# Tuning a helical minibinder against a Terriglobus nucleotidyltransferase family protein

The surface covered here belongs to a nucleotidyltransferase family protein from Terriglobus sp. It combines a largely hydrophobic helix face, a short strand and nearby loops, with charged side chains scattered around them. The binder is an 80-residue miniprotein with three helices.

Target sequence: MTHDRALQILREHEPDFKAKSVTHLRLFGSVARDEATNTSDVDVMVDFDPDLTLTLWEMSSVRLDLCDFLSTPVDLVREKTLKPHIRERALREAVLAF

Starting binder: MKKKYYKYNKKFAKSLVRLAITWFELQTGIESEINVEDLSDEKLEKYFKELLKKEYEFEKKGLDIDDLFIALGLFLYENQ

Computed backbone of the complex, before any changes:
Amino acid sequence: MTHDRALQILREHEPDFKAKSVTHLRLFGSVARDEATNTSDVDVMVDFDPDLTLTLWEMSSVRLDLCDFLSTPVDLVREKTLKPHIRERALREAVLAF
Amino acid sequence: MKKKYYKYNKKFAKSLVRLAITWFELQTGIESEINVEDLSDEKLEKYFKELLKKEYEFEKKGLDIDDLFIALGLFLYENQ
Repeated sequence: MTHDRALQILREHEPDFKAKSVTHLRLFGSVARDEATNTSDVDVMVDFDPDLTLTLWEMSSVRLDLCDFLSTPVDLVREKTLKPHIRERALREAVLAF
Repeated sequence: MKKKYYKYNKKFAKSLVRLAITWFELQTGIESEINVEDLSDEKLEKYFKELLKKEYEFEKKGLDIDDLFIALGLFLYENQ
């Protein structure tokens, strides 16, 4: 999965994610650095509407959509899930899809 | 619990287990040896039911979903 292709797909589906209360999606990791191979997972960071009571349901539903749209396994995280030093690196390399 | 009731679905269960493992590994630095794609249907369904049960228990206590995912990942790690 290439950097430009991943961004194109995520941006094309923005309305689908917004309908599930996603406010932003960011790429990070090897795809964001354009260093991914054809076996690489896609690292995605998600933001939800702060008024949403986030459950396992919403997280899993968004991950499934990402996997389907990208046709590739996705490691879906929230910024808060990352340890501080990993978070700093992820945010530095992150690319905003929307 | 009406909104959270969910029949077992293999694709959804794999997604849920994968999320829990990912968040555990990122928070702890400990690699889980679970390969979700290799789980038997029986084991996957068992994990799915346990993850939903823990979410219900955490919700009753008003605990943060991020702590829930870490706890779910720990459960999976200890029961691999």

All structures and binding effects below are computed estimates, and none has been tested experimentally. Each trial is compared with the parent, the best design so far. Mutated residues always belong to the binder.

## Trial 1

Y5->F with E55->L sharply decreases predicted affinity. Loop residue Y5 has no steady target contact, while E55, in helix 2, touches target L56 and hydrogen-bonds to its backbone. Leucine cannot make that bond, which may matter, but the variant has no reliable modelled pose to inspect.

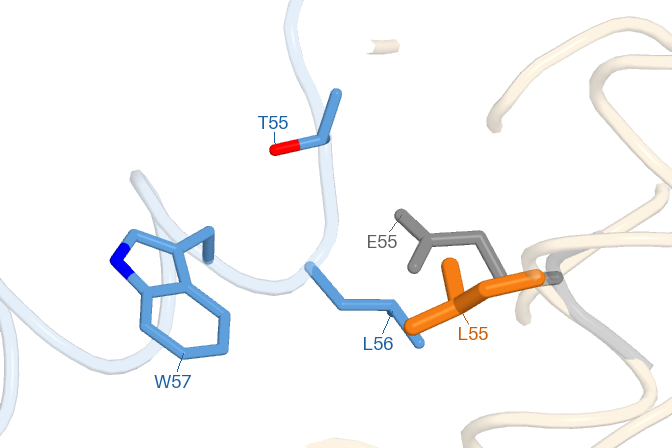
E55->L overlaid on the parent's pose near target T55, L56 and W57, with the old side chain gray, the new one orange and target residues blue. Here and below, any dashes link polar atoms that lie close in one sampled model; the text goes by what most predictions agree on, which may be fewer bonds.

## Trial 2

R18->Y and L26->R, both in helix 1, are predicted to be harmless together. Tyrosine gives up a salt bridge to target D41, but removes a positive charge beside target R63 and hydrogen-bonds to target D75. Arginine keeps leucine's contacts with target V77 and L82. Gains and losses may cancel, and the parent stays.

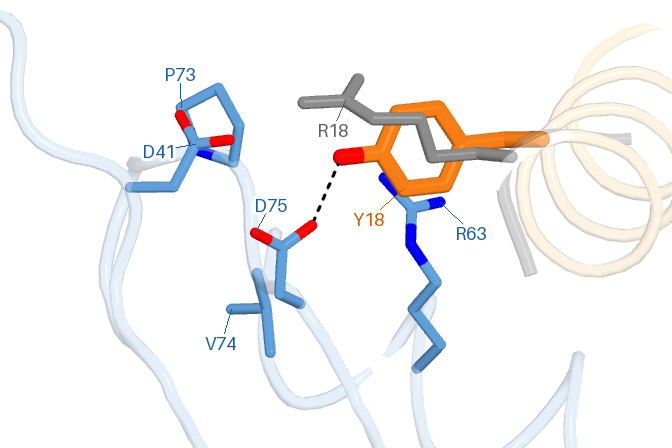
R18->Y with target D41, R63 and D75.

## Trial 3

Predicted affinity increases with F12->I, A20->S and Q27->D, all in helix 1. I12 keeps target W57 but loses S60, position 20 makes no steady contact either way, and D27 retains the backbone bond to target K83 while losing the one to T81.

Elsewhere, binder F48 and L51 now reach target W57 and L56, respectively, so better seating of helix 2 may explain the gain. No single mutation can be credited, and all three carry forward.

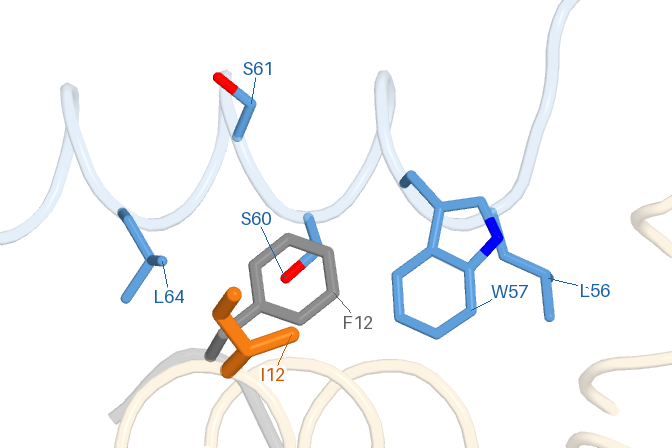
F12->I with target W57, S60 and L64.

## Trial 4

Combining S15->E, W23->Y and L26->I is predicted to be very harmful, and leaves the pose uncertain. These mutations disturb much of helix 1: S15 hydrogen-bonds to target S60 and R63, W23 covers target M59, V77 and T81, and L26 touches target L82. Their effects cannot be separated.

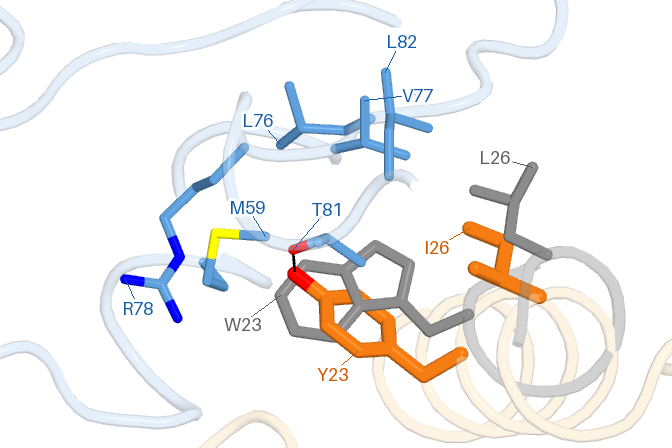
W23->Y and L26->I with target M59, V77, T81 and L82.

## Trial 5

With T22->L, L26->K and D66->E, predicted affinity is far lower. No dependable pose emerges. Leucine lacks the hydroxyl that suits T22 to target D75, and lysine brings charge near target L82. In helix 3, glutamate may be too long to reproduce D66's bonds to target R78 and T81.

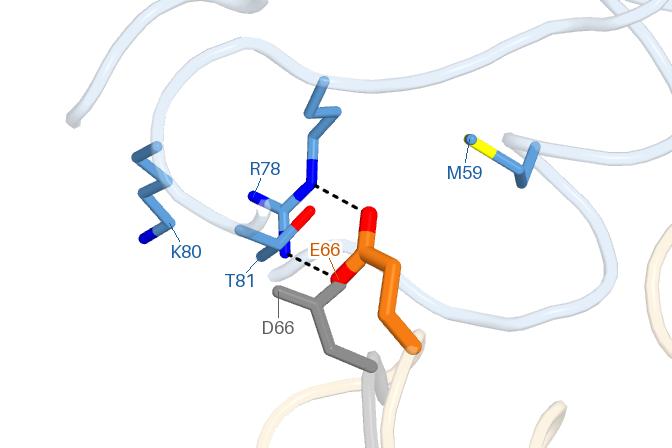
D66->E with target R78, K80 and T81.

## Trial 6

K3->I plus L68->F is expected to reduce affinity greatly. Loop position 3 stays off the target, and position 68 in helix 3 touches target L56 before and after. The contacts do not explain the drop, though the larger ring might crowd the binder's helices.

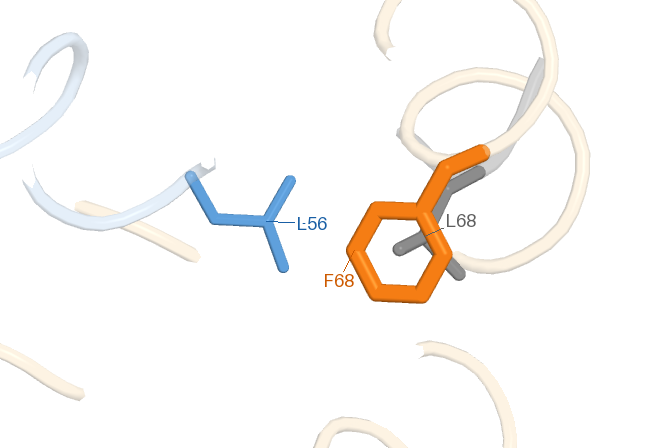
L68->F with target L56.

## Trial 7

Predicted affinity decreases steeply with S15->D, L16->E and W23->D, and the binder cannot be placed confidently. In the parent, L16 lies against target L56, W57 and S60, and W23 against M59 and V77. Burying carboxylates on such greasy surfaces would strip their water with little compensation, a likely cause.

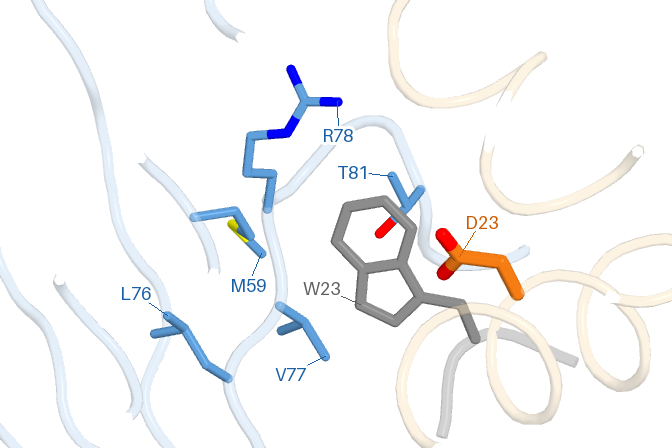
W23->D with target M59, V77 and T81.

## Trial 8

M1->I and F48->M leave predicted affinity about the same. The N-terminus loses a backbone hydrogen bond to target E58, while methionine takes over the contact between helix 2 and target W57. A flexible hydrophobic side chain seems adequate there, but the parent is retained.

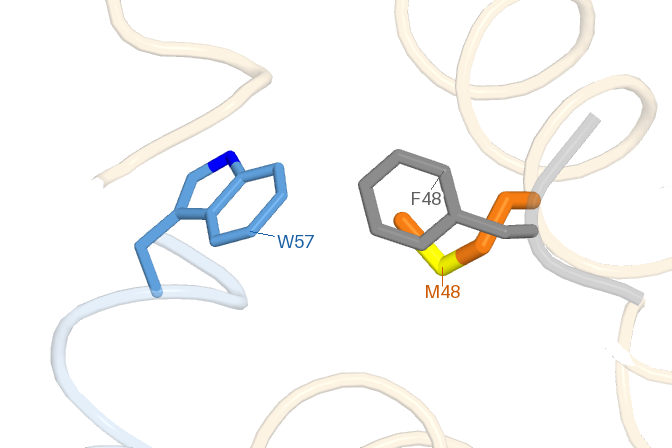
F48->M with target W57.

## Trial 9

The pair K3->F and I65->N is predicted to be harmful. F3 gains a contact with target W57. In helix 3, however, I65 nestles against target L54, T55 and L56, and asparagine replaces this with a hydrogen bond to the L54 backbone. That probably fails to repay the lost hydrophobic contact.

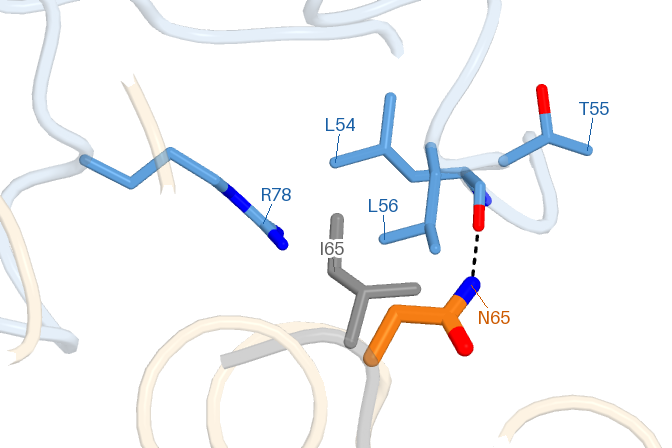
I65->N with target L54, T55 and L56.

## Trial 10

S15->N together with I65->V is expected to enhance affinity. Asparagine keeps serine's hydrogen bonds to target S60 and R63, adds one to the S60 backbone, and lies against R63 as well as L64. Valine preserves the contacts with target L54, T55 and L56. The amide's extra reach is a plausible, though not isolated, source of the gain. Both mutations join the parent.

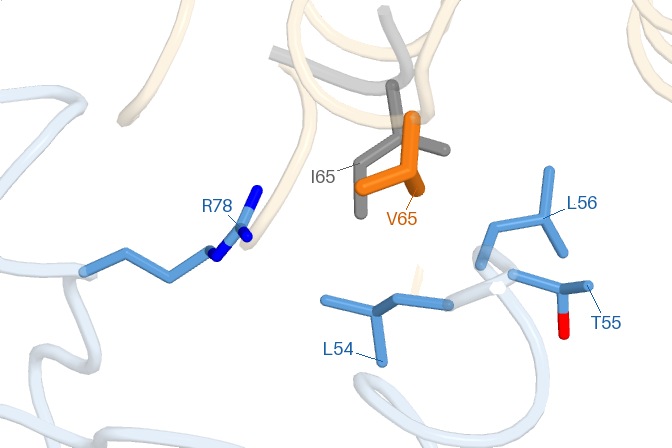
I65->V with target L54, T55 and L56.

## Trial 11

For L52->F with E55->V, predicted affinity is much lower, and the model settles on no clear pose. Both parent residues touch target W57 from helix 2, and E55 now hydrogen-bonds to it. Valine cannot supply that side-chain bond, and phenylalanine may crowd the indole.

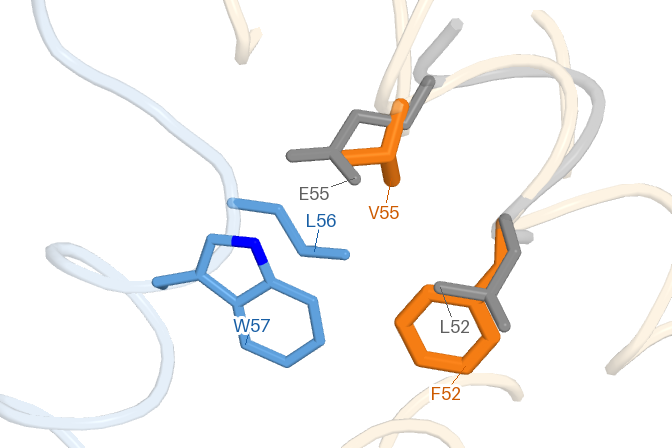
L52->F and E55->V with target L56 and W57.

## Trial 12

L26->I and V65->W bring a large decrease in predicted affinity. Isoleucine keeps target L82 but loses V77. Tryptophan still touches target L54 and T55, but exchanges L56 for M59. As with asparagine at 65, losing L56 accompanies a setback, suggesting that a compact aliphatic residue fits best.

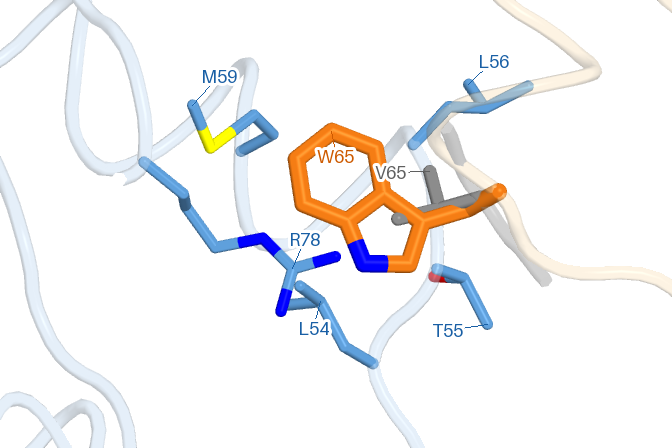
V65->W with target L54, T55, L56 and M59.

## Trial 13

Together, L26->S, L52->I and D64->S are predicted to be strongly harmful. S26 trades hydrophobic contact with target V77 and L82 for a bond to the T81 backbone. I52 no longer reaches target W57, and loop residue 64 loses its salt bridge to target K80. Any of these could contribute.

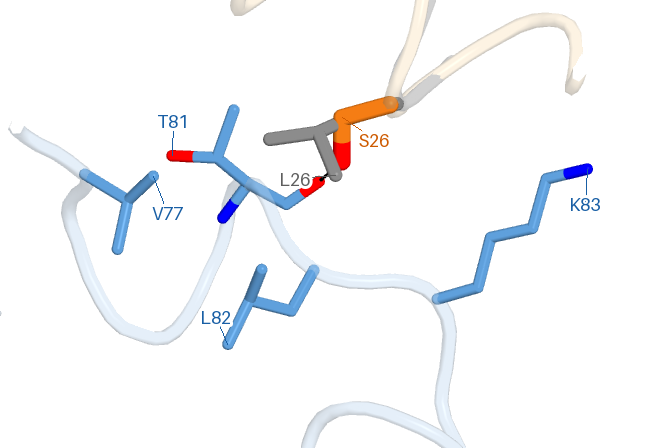
L26->S with target V77, T81 and L82.

## Trial 14

Predicted affinity is higher with M1->Q and W23->I. Neither residue at position 1 holds the target steadily. Tryptophan spans target M59, L76, V77, R78 and T81, whereas isoleucine touches only T81.

Meanwhile, binder T22 regains its hydrogen bond to target D75. Removing bulk may let helix 1 sit better, although the contacts only partly explain the gain. Both mutations are kept.

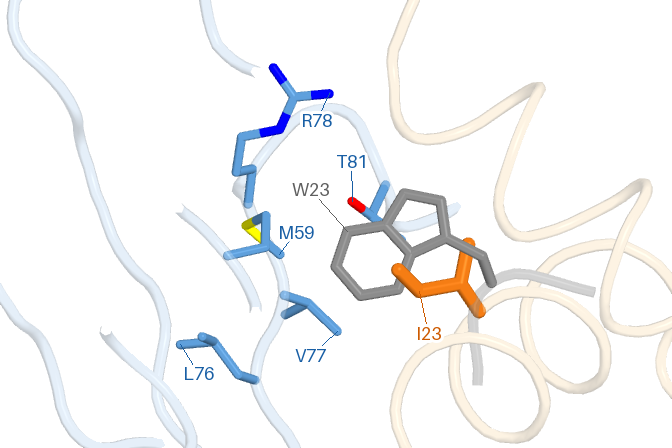
W23->I with target M59, V77 and T81.

## Trial 15

L26->I paired with E55->V is expected to reduce affinity substantially. I26 keeps target L82 and adds T81. V55 touches target L56 instead of hydrogen-bonding to W57, and binder L51 loses both of those residues. This suggests that glutamate helps position helix 2, though L26->I has also appeared only in poorly ranked variants.

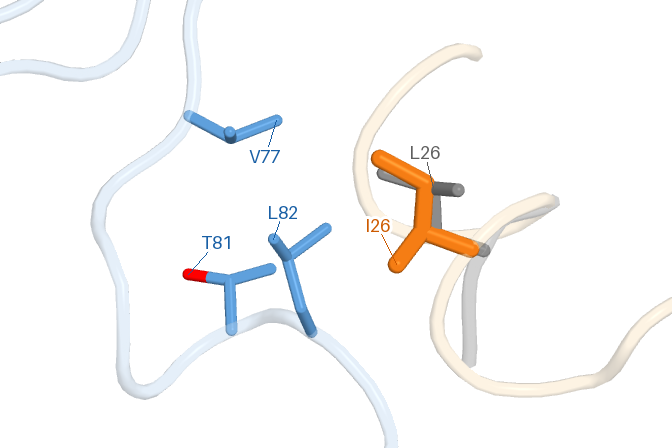
L26->I with target V77, T81 and L82.

## Trial 16

E55->K with F69->H is predicted to be severely harmful. No trustworthy pose remains. Lysine reverses the charge beside target W57 and cannot accept a hydrogen bond. Histidine puts a polar ring where F69, in helix 3, covers target L56 and M59. Either mismatch could be responsible.

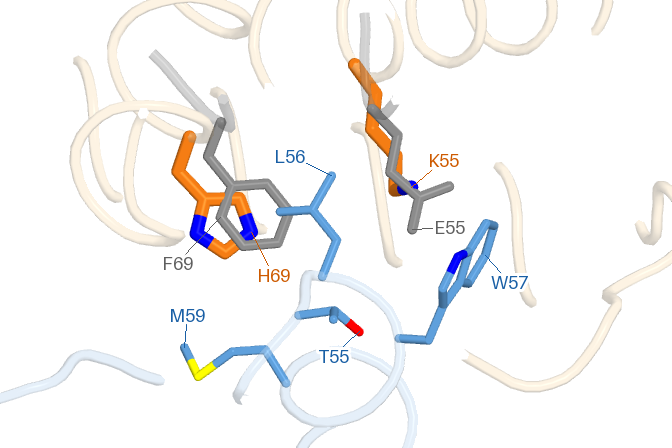
E55->K and F69->H with target L56, W57 and M59.

## Trial 17

Under L19->K and F69->I, predicted affinity decreases markedly and the binding mode becomes unclear. L19, in helix 1, rests against target M59, S60 and R63, so lysine risks both burial and repulsion from R63. Isoleucine stays hydrophobic but may lack the reach of F69.

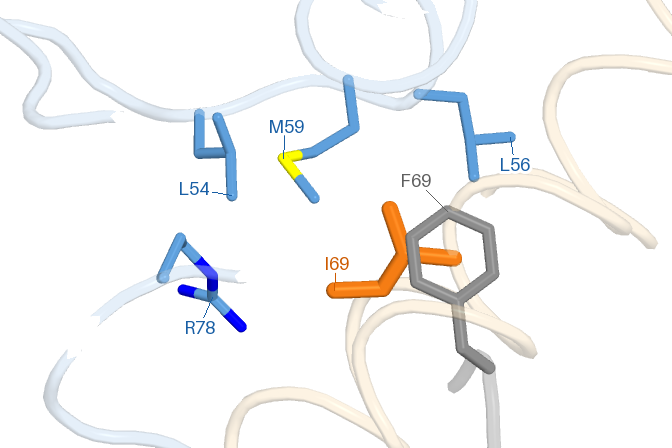
F69->I with target L56 and M59.

## Trial 18

K11->H and N15->F make predicted affinity far lower, again without a reliable pose. K11 contacts target L64 from helix 1, while N15 hydrogen-bonds to target S60 and R63. Phenylalanine cannot replace those side-chain bonds and adds considerable bulk, making it the likelier culprit.

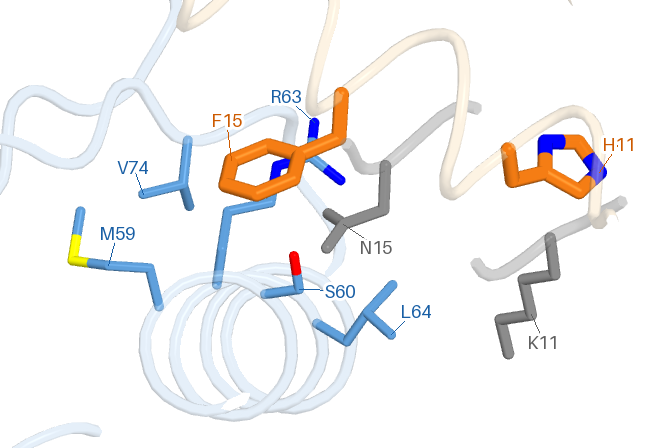
K11->H and N15->F with target S60, R63 and L64.

## The resulting design

The best design comes from trial 14 and carries M1->Q, F12->I, S15->N, A20->S, W23->I, Q27->D and I65->V. Its predicted affinity is far higher than that of the starting binder, and its interface is modelled confidently.

Final binder: QKKKYYKYNKKIAKNLVRLSITIFELDTGIESEINVEDLSDEKLEKYFKELLKKEYEFEKKGLDVDDLFIALGLFLYENQ

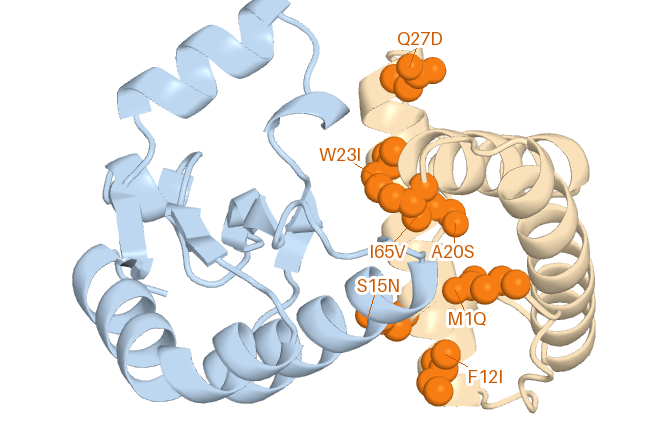
The final complex, with the target pale blue, the binder pale orange and side chains that differ from the start as orange spheres.

## What this target wants

Every trial changes several residues, so preferences at single positions are inferences. The predictions favor hydrophobic cover over target L56, W57 and M59, supplied by binder L16, L19, F48, L51, L52, V65, L68 and F69. Shape appears to matter, with compact aliphatic residues preferred at 65 and isoleucine sufficient at 23. Leucine at 26 suits target L82, although arginine is tolerated in one pairing.

Around this patch, the models favor a small, neutral hydrogen-bonding residue at binder position 15 for target S60 and R63, threonine at 22 for D75, and glutamate at 55 for W57. Binder D64 and D66 complement the target's basic R78 and K80.

The predictions argue against replacing binder E55, introducing charge at 16 or 19, placing acids or a bulky ring at 15, and putting large rings at 65 or 68. They also warn against simply maximizing contact, since a smaller side chain can belong to the design with higher predicted affinity.